Case study: a minibinder against citrate lyase holo-[acyl-carrier protein] synthase

The target is citrate lyase holo-[acyl-carrier protein] synthase from Geoalkalibacter; the sequence used may be one domain of it.

Target sequence: MLCDAFQTDLLAARDLRQTQIDGALAVGRPWVGSLCLALPGEEKTPPGALDLFAWGRHLLEVAMPGFEPLQEQIDPLGSWLLVSAKTDALSAKRIGIALENRHPAARLFDFDIYLPRSGPLSRASLGMDERPCLLCRRAARNCIRLKRHHPEEVVRAAHALIACFRNSSPGRLSD

Starting binder, a minibinder of 63 residues: MEFFRRMLDYLRRNGLPPEDMEKLEELFRKFQYYYERGDERYEYYYKKLNKIFYHYLTMPGKF

Folding the sequences together gives this model.
Amino acid sequence: MLCDAFQTDLLAARDLRQTQIDGALAVGRPWVGSLCLALPGEEKTPPGALDLFAWGRHLLEVAMPGFEPLQEQIDPLGSWLLVSAKTDALSAKRIGIALENRHPAARLFDFDIYLPRSGPLSRASLGMDERPCLLCRRAARNCIRLKRHHPEEVVRAAHALIACFRNSSPGRLSD
Amino acid sequence: MEFFRRMLDYLRRNGLPPEDMEKLEELFRKFQYYYERGDERYEYYYKKLNKIFYHYLTMPGKF
């Protein structure tokens, strides 16, 4: 019995991203940052997602001294940026969290700081609340794990945020 | 079979709580047991595991 090719592609993409993170750390970097859009559902590049990602990438670039993109790609999980910079890890994480507050759609950004020999920095290590659910005031990880919401509702909420960004983005001349 | 093992390893590495992992591993053991014996009950466990893995693969989150 064979697994679904789509699920295999998603898992392979997660493994490949982790391999690239591990490789970037193995050369001696004190941390690396991973930026993606936390988009629920199968569609990882819905209309406007690429523009939103480019905007967030630019905000990180202007905020981080020595910003260096190590990898930039679109894979089965969507847009992804692996980055290093001359800031310390906690400052970099705070910058990523501040990005989430720049626009209602920016809450879809997921910026993780990976350290050698440890997992990503948690919001708790910075004294911050967990990432909220798109549909309620609970932590997103618990709503996902406990399946509190229909997937279609979550997908619609995420896509509506992106649509709002497209319509409100200054200087964009897109359809 | 190999995809399910990789998925279990992924979820464990990414911090799925131990009680959730135990439930998944039990489902996987039941799937293996029936599949190896040609017992059609393996289909129930296959579908259940596949649905759970699809959920975690398509709903981006950290544990």

The structures are computed, and so is every effect on binding, judged by how favorably a structure prediction model rates the interface; nothing here has been measured.

Step 1. The first mutation is N50M, in the binder's third helix. Asn50 hydrogen-bonds to target Gln7. With methionine in its place, predicted affinity rises, and N50M is carried into the reference. Met50 lies against target Cys3 and Asp4, while its backbone hydrogen-bonds to Gln7. Binder Thr58 also comes into contact with target Phe6. A likely reason is that a nonpolar side chain suits the surface at Cys3 better than an amide does.

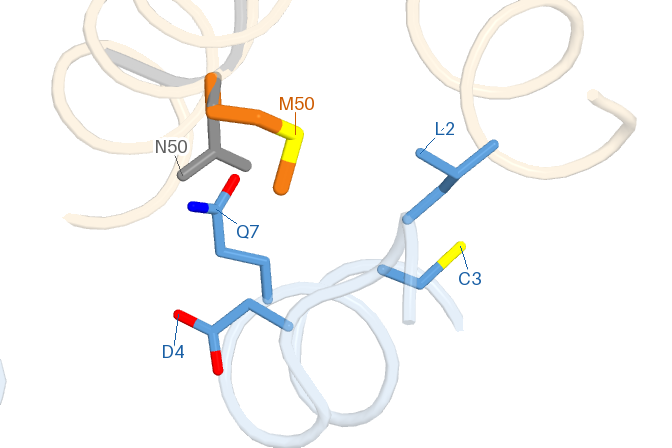
N50M in close-up, with the old side chain in gray, the new one in orange and target residues Leu2, Cys3, Asp4 and Gln7 in blue. These views use one predicted model apiece and draw its polar contacts as dashes; the text follows the consensus of the predictions, so the two can differ.

Step 2. Three mutations come together: F3I/M59W/F63T. Phe3, in the first helix, packs against target Cys3, Gln7, Thr8 and Leu11. Met59, in the C-terminal loop, covers Pro40, Ile144 and Val154, and Phe63, the last residue, only grazes Arg141 and Ile144. Predicted binding is unchanged, so the reference stays as it was. The binder shifts on the target. Ile3 now meets Leu11 and Asp15, Trp59 meets Pro40, Pro151 and Val154, and Thr63 has only slight contact with Arg123 and Glu130. Binder Tyr10 no longer reaches Leu11 or hydrogen-bonds to Arg14, and binder Arg13 loses a salt bridge with Asp15, but Phe4 and Phe53 gain contact with Leu11. These gains and losses may offset one another; the separate effects cannot be told apart.

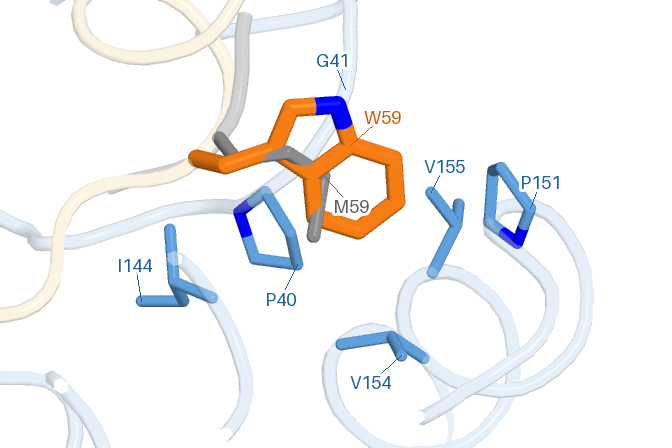
M59W in close-up, with target residues Pro40, Gly41, Ile144, Pro151, Val154 and Val155.

Step 3. T58I changes a third-helix residue that touches target Phe6 and Gly41. The backbone of Thr58 also hydrogen-bonds to the backbone of Gly41 and to Lys44. The variant is less likely to bind, by the model, and is set aside. Ile58 keeps both backbone hydrogen bonds and the contact with Gly41, but not the one with Phe6. The bulkier side chain may fit less well here, though the contacts alone show only a small change.

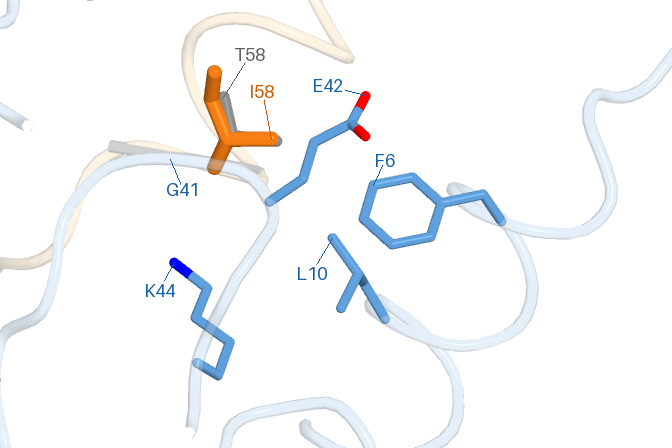
T58I in close-up, with target residues Phe6, Leu10, Gly41, Glu42 and Lys44.

Step 4. F63T is now tried alone. In the reference, Phe63 makes only slight contact with target Arg141 and Ile144. Predicted affinity neither rises nor falls, and the reference keeps Phe63. Thr63 rests against Arg141. Since the phenylalanine was making so little contact, there was probably little to lose by replacing it.

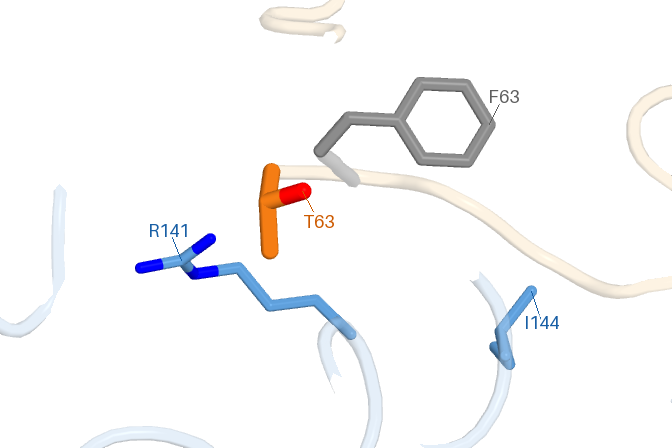
F63T in close-up, with target residues Arg141 and Ile144.

Step 5. Y56D replaces a third-helix tyrosine that packs against target Ile144 and Arg145. Predicted binding is reduced, and Tyr56 is retained. Asp56 has no lasting contact with the target, not even a salt bridge with nearby Arg145, and the backbone of Met50 gives up its hydrogen bond to Gln7. The likely cost is the tyrosine's broad aromatic surface, which the small charged side chain does not replace.

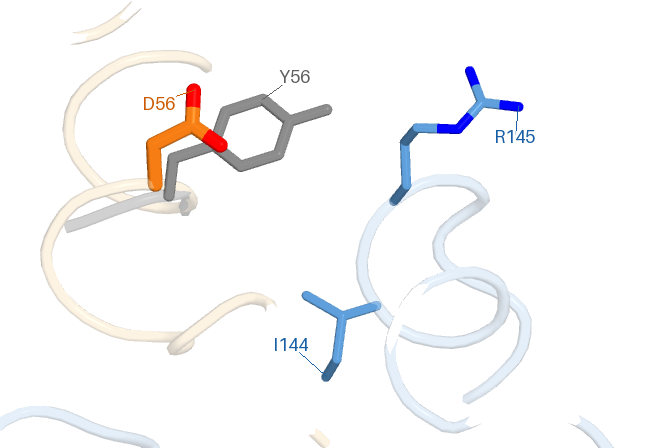
Y56D in close-up, with target residues Ile144 and Arg145.

Step 6. Y54H also falls in the third helix. Tyr54 packs against target Phe6 and Glu42, its side chain hydrogen-bonds to Glu42, and its backbone hydrogen-bonds to Gln7. By the model, the variant is as likely to bind as the reference, which is left alone. His54 still packs against Glu42 and hydrogen-bonds to it, but the contact with Phe6 and the backbone bond to Gln7 are gone. Binder Thr58 now touches Glu42 as well. Both side chains are aromatic and can hydrogen-bond, which may be why the exchange is tolerated.

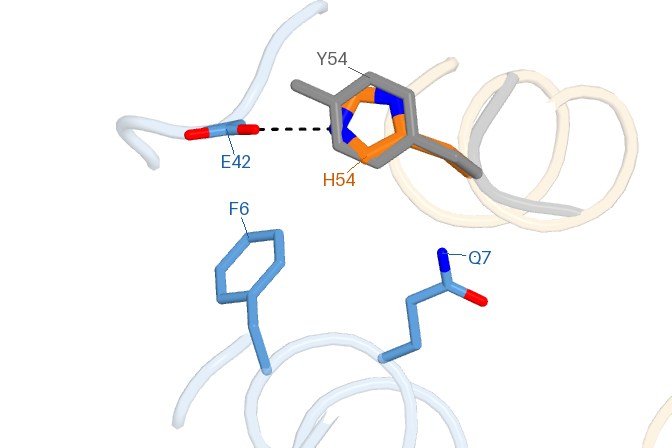
Y54H in close-up, with target residues Phe6, Gln7 and Glu42.

Step 7. The next variant is Y46W/G61W/F63T. Tyr46, in the third helix, packs against target Leu2, and its side chain hydrogen-bonds to that residue's backbone. Gly61 is only just within reach of Ile144, and Phe63 makes the slight contacts already described. Predicted affinity rises by a large margin, and all three mutations join the reference. Trp46 keeps both interactions with Leu2. Trp61 packs against Arg141 and Ile144, and its backbone hydrogen-bonds to Arg141. Thr63 touches Asp110. Binder Gly15 gains a backbone hydrogen bond to Arg141 and Pro60 a contact with Ile144, while Tyr56 leaves Ile144 and Leu57 loses a backbone hydrogen bond to Arg14. F63T alone had no effect in step 4, so the gain probably comes from one or both tryptophans, perhaps through their large aromatic surface.

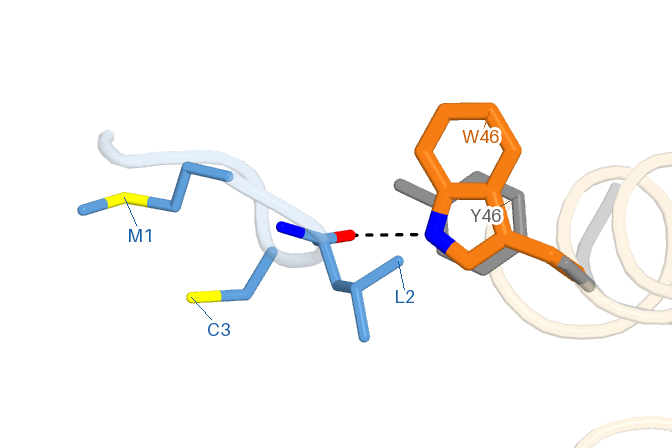
Y46W in close-up, with target residues Met1, Leu2 and Cys3.

Step 8. M59W/K62R changes two residues of the C-terminal loop. Met59 packs against target Pro40, Ile144 and Val154; Lys62 has slight contact with Arg141. Predicted binding is reduced, and neither mutation is kept. Trp59 holds all the methionine's contacts and adds Pro151, so more contact does not bring a better prediction. Arg62 sits near Arg14, where like charges may repel, but the pair does not show which mutation matters more.

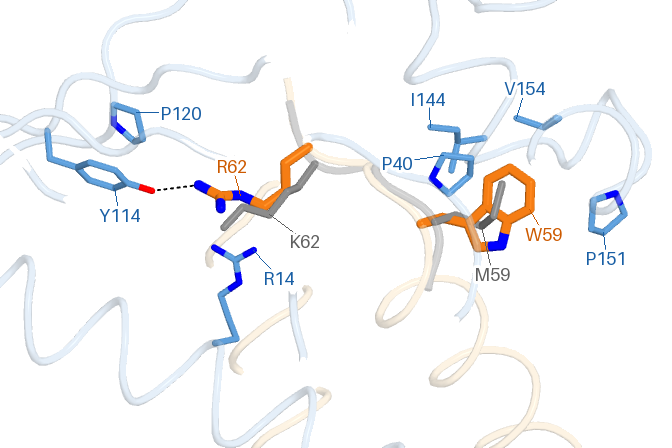
M59W and K62R in close-up, with target residues Arg14, Pro40, Tyr114, Pro120, Ile144, Pro151 and Val154.

Step 9. M50N/T58V/P60A restores the original Asn50 and alters two more positions. Met50 touches target Cys3 and Asp4 and has a backbone hydrogen bond to Gln7. Thr58 contacts Phe6, Gly41 and Glu42, with backbone bonds to Gly41 and Lys44. Pro60 covers Ala38, Leu39, Pro40 and Ile144. Predicted affinity falls steeply, and the reference is unchanged. Asn50 has only slight contact with Gln7, and Ala60 reaches only Ala38, whereas Val58 keeps every contact of the threonine. Tyr54 gains Gln7, the side chain of Trp61 hydrogen-bonds to the backbone of Arg141, and Lys62 forms a salt bridge with Asp112, but binder Phe4, Phe31 and Tyr35 all lose Leu2. Lost nonpolar surface at positions 50 and 60 is a plausible cause, though their shares are unknown.

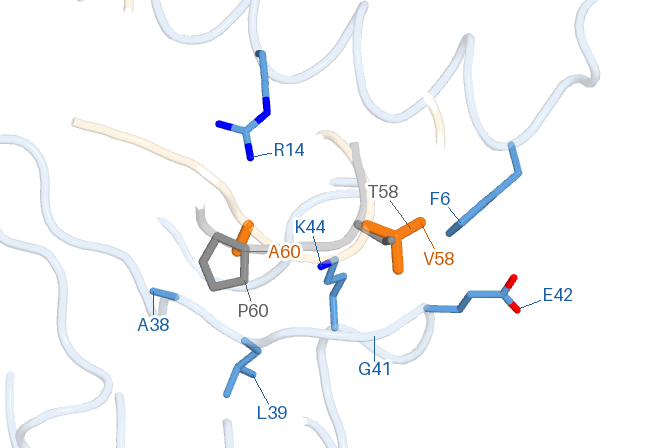
T58V and P60A in close-up, with target residues Phe6, Arg14, Ala38, Leu39, Gly41, Glu42 and Lys44.

Step 10. M7A/Y10K/F53L spans the first and third helices. Met7 packs against target Leu11. Tyr10 packs against Leu11 and Arg14 and hydrogen-bonds to Arg14, while Phe53 has slight contact with Gln7. The variant is far less likely to bind, by the model, and is not adopted. The binder shifts. Ala7 barely meets Arg14, Lys10 lies along Arg14 and hydrogen-bonds to Tyr114, and Leu53 reaches Leu11. Met50, Tyr54 and Tyr56 gain contacts with Leu11, Leu10 and Ile144 respectively, but Phe3 loses Cys3 and Thr8, and Phe4 loses Leu2. Placing a positive lysine beside Arg14 is probably unfavorable, though the three effects remain mixed.

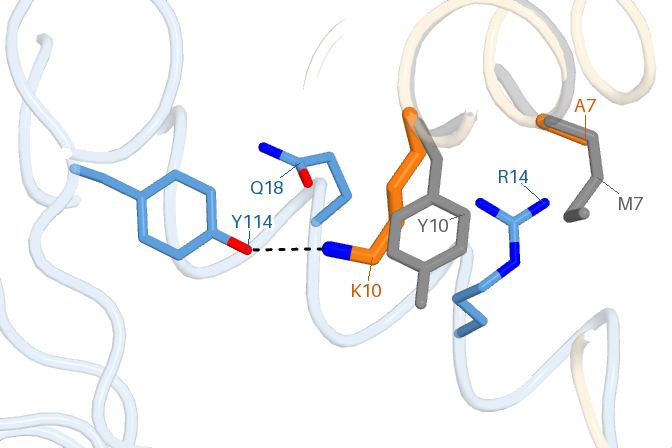
Y10K and M7A in close-up, the old binder laid onto the new pose, with target residues Arg14, Gln18 and Tyr114.

Step 11. F4L is a single change in the first helix, where Phe4 packs against target Leu2. Predicted affinity falls, and the phenylalanine stays. Leu4 makes no lasting contact with the target. Around it, Phe31 and Tyr35 also come away from Leu2, and the side chain of Trp46 loses its hydrogen bond to the Leu2 backbone while gaining contact with Cys3. Leucine is nonpolar too, so the smaller size and lost aromatic ring are the likelier explanation.

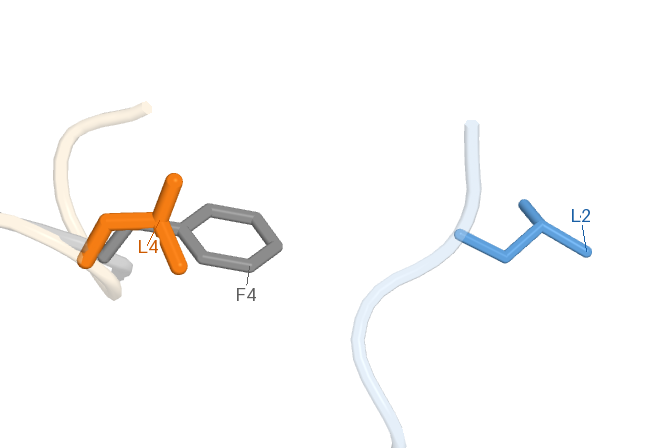
F4L in close-up, with target residue Leu2.

Step 12. P17V lies in the loop between the first two helices, where Pro17 packs against target Arg145. Predicted binding is greatly reduced, and the reference keeps its proline. Yet Val17 packs against Arg145 just as before. Elsewhere, Gly15 loses its backbone hydrogen bond to Arg141, and Phe4 and Phe31 lose Leu2, while Trp46 gains Met1 and Tyr54 gains Gln7. The contacts at position 17 do not explain so large a drop.

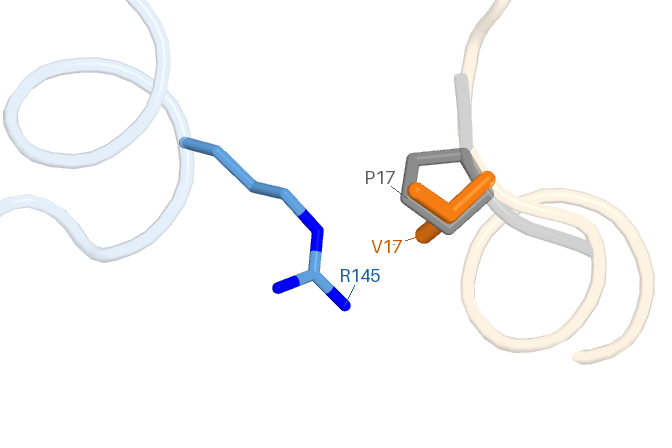
P17V in close-up, with target residue Arg145.

Step 13. F3I/K62R pairs the first helix with the C-terminal loop. Phe3 packs against target Cys3, Gln7, Thr8 and Leu11, and Lys62 has slight contact with Arg141. By the model the variant is less likely to bind, and both residues are retained. Ile3 touches only Cys3. Arg62 forms a salt bridge with Asp112 and a hydrogen bond to Tyr114, but again sits near the like charge of Arg14. Binder Met7 gains Gln7 and Thr63 gains Arg141, while Met50 loses Asp4 and its backbone bond to Gln7. The smaller side chain at position 3 may account for some of the drop.

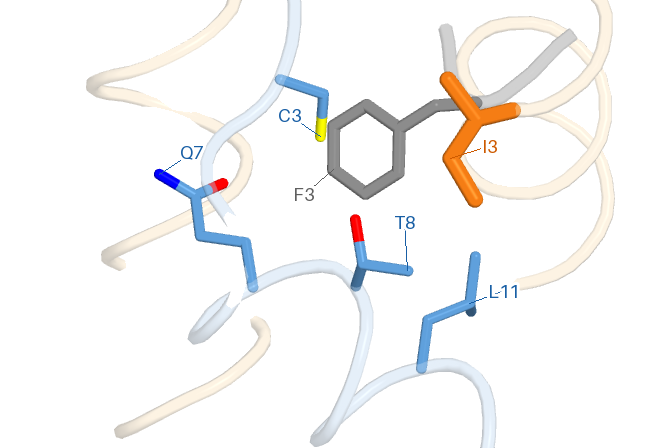
F3I in close-up, with target residues Cys3, Gln7, Thr8 and Leu11.

Step 14. R6K/M7Q alters neighbors in the first helix. Arg6 packs against target Leu11 and forms a salt bridge with Asp15; Met7 also packs against Leu11. Predicted affinity drops sharply, and the pair is rejected. Lys6 preserves the salt bridge but not the contact with Leu11, and the new glutamine at binder position 7 hydrogen-bonds to Arg14 instead of covering Leu11. Phe3 loses target Gln7 and Thr8, and Phe4 loses Leu2. New contacts arise from Arg13 to Asp22, Pro17 to Arg141 and Glu19 to Arg145, the first and last being salt bridges. Less nonpolar cover over Leu11 is a likely factor, with the two mutations unseparated.

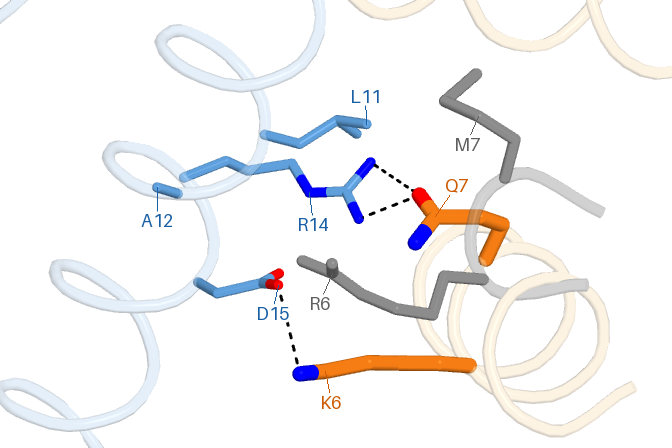
R6K and M7Q in close-up, with target residues Leu11, Ala12, Arg14 and Asp15.

Step 15. Y10E/F53Y/Y56L changes Tyr10, which packs against target Leu11 and Arg14 and hydrogen-bonds to Arg14; Phe53, which has slight contact with Gln7; and Tyr56, which packs against Arg145. Predicted binding is far weaker, and the reference is unaltered. The model does not settle on a trustworthy placement for this variant, so no new contacts can be described. Opposite charge might suggest that Glu10 would suit Arg14, but the prediction offers no support for that, nor does it show which mutation does the harm.

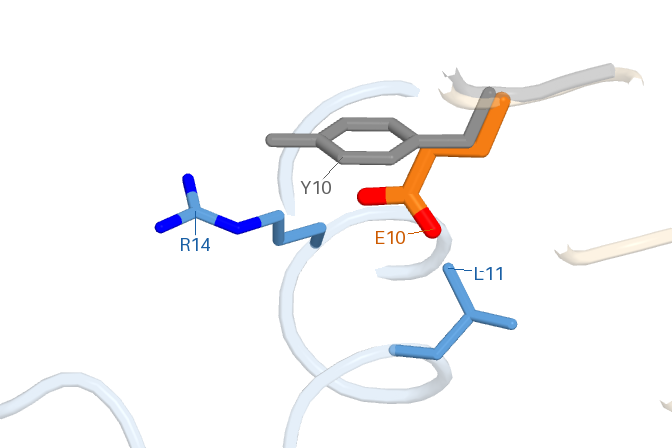
Y10E in close-up, the variant laid onto the earlier design's pose, with target residues Leu11 and Arg14.

Step 16. M59W returns, this time alone. Met59 packs against target Pro40, Ile144 and Val154. Predicted affinity falls, and Met59 remains. Trp59 keeps those three contacts and adds Pro151, and the backbone of Leu57 gains a hydrogen bond to Arg14. However, Tyr56 loses Arg145 and Trp61 loses Ile144. The larger tryptophan may disturb its neighbors more than its added contact repays.

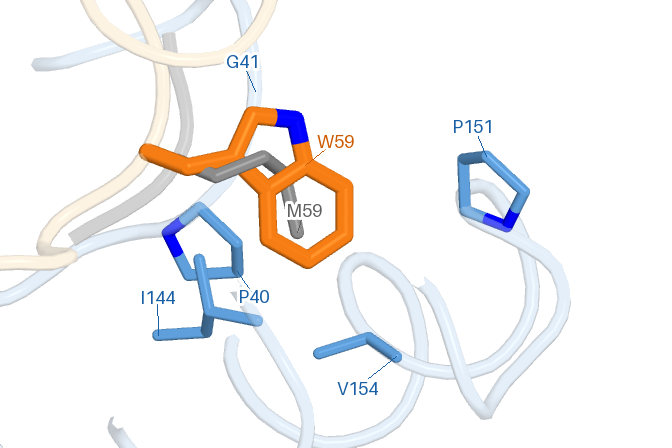
M59W in close-up, with target residues Pro40, Gly41, Ile144, Pro151 and Val154.

Step 17. E25Y/K62E joins a second-helix residue, Glu25, which has no lasting contact with the target, to Lys62, which has slight contact with target Arg141. The variant is more likely to bind, by the model, and both mutations enter the reference. Glu62 forms a salt bridge with Arg14, and Tyr25 still touches nothing on the target. The backbone of Leu57 gains a hydrogen bond to Arg14, while that of Tyr54 loses one to Gln7. Swapping positive for negative charge near Arg14 is a sensible explanation, but a contribution from E25Y cannot be excluded.

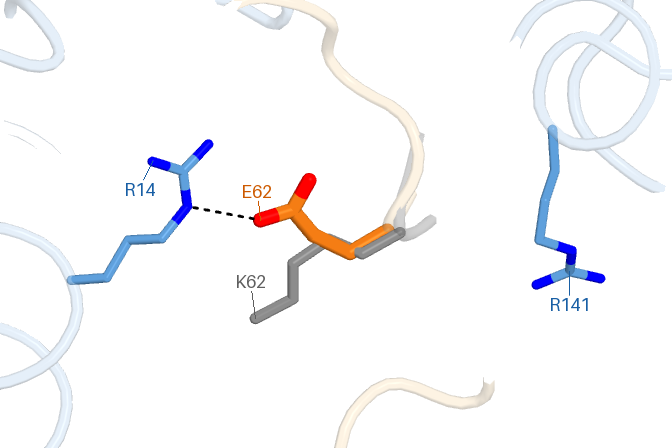
K62E in close-up, with target residues Arg14 and Arg141.

Step 18. F3N/Y35V changes Phe3, which packs against target Cys3, Gln7, Thr8 and Leu11, and Tyr35, a second-helix residue that packs against Leu2. Predicted binding is much reduced, and the mutations are dropped. Asn3 hydrogen-bonds to Thr8 but covers none of the former surface, and Val35 has no lasting contact. Phe31 also loses Leu2, the side chain of Trp46 loses its hydrogen bond to the Leu2 backbone, and Met50 loses Cys3. The loss of two large aromatic side chains is the probable cause, with their shares unknown.

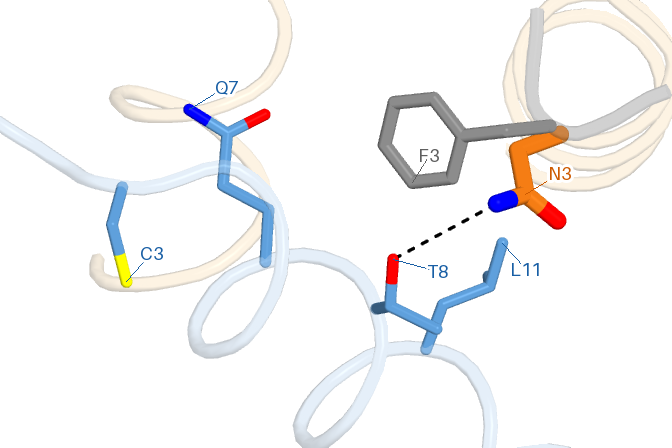
F3N in close-up, with target residues Cys3, Gln7, Thr8 and Leu11.

Step 19. F53Y/Y56D acts on two third-helix residues: Phe53, which has slight contact with target Gln7, and Tyr56, which packs against Arg145. Predicted affinity falls heavily, and the reference stands. As in step 15, the binder cannot be placed with confidence, so its contacts say nothing about the cause. Y56D alone was already unfavorable in step 5, in an earlier reference; what F53Y adds is unresolved.

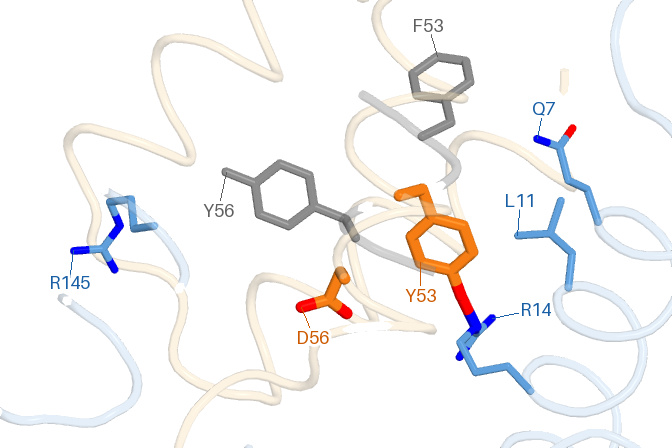
Y56D and F53Y in close-up, with target residues Gln7, Leu11, Arg14 and Arg145.

The best design overall is the reference from step 17, which carries N50M, Y46W, G61W, F63T, E25Y and K62E. Its predicted affinity is far above that of the starting binder.

Final binder: MEFFRRMLDYLRRNGLPPEDMEKLYELFRKFQYYYERGDERYEYYWKKLMKIFYHYLTMPWET

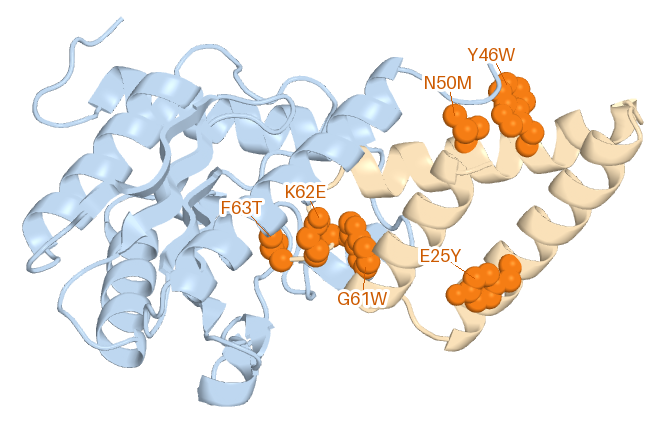
The whole final complex, with the target in pale blue, the binder in pale orange and the side chains that differ from the start shown as orange spheres.

What this target wants from a binder, as far as the predictions favor one choice over another, is first a large nonpolar and aromatic face. Phe4 is best supported, since leucine alone is unfavorable there; with Phe31, Tyr35 and Trp46 it gathers around target Leu2. Phe3 and Met7 cover the surface around Leu11, and their replacements mostly fare badly, though always in company. Met50 suits the patch by Cys3. At the other end, Met59 and Pro60 cover Pro40 and its neighbors, with Trp61 beside Ile144; a tryptophan at 59 adds contact without improving the prediction.

Charge and polarity matter at the edges. Arg6 pairs with Asp15 while also covering Leu11. Near Arg14, the predictions favor a tyrosine at position 10 and an acidic residue at 62, and they give no encouragement to added positive charge, although each of those mutations was tried only in combination. Tyr56 is worth keeping beside Arg145, and Thr58 suits the strip at Gly41, where its backbone bonds.

Some positions are more forgiving. Histidine is tolerated at 54, where the hydrogen bond to Glu42 survives, and threonine does as well as phenylalanine at 63. Pro17 should stay, even though its contacts do not show why. The main things to avoid are trimming the aromatic side chains, putting polar groups over Leu11 or Cys3, and assuming that an extra contact means stronger predicted binding.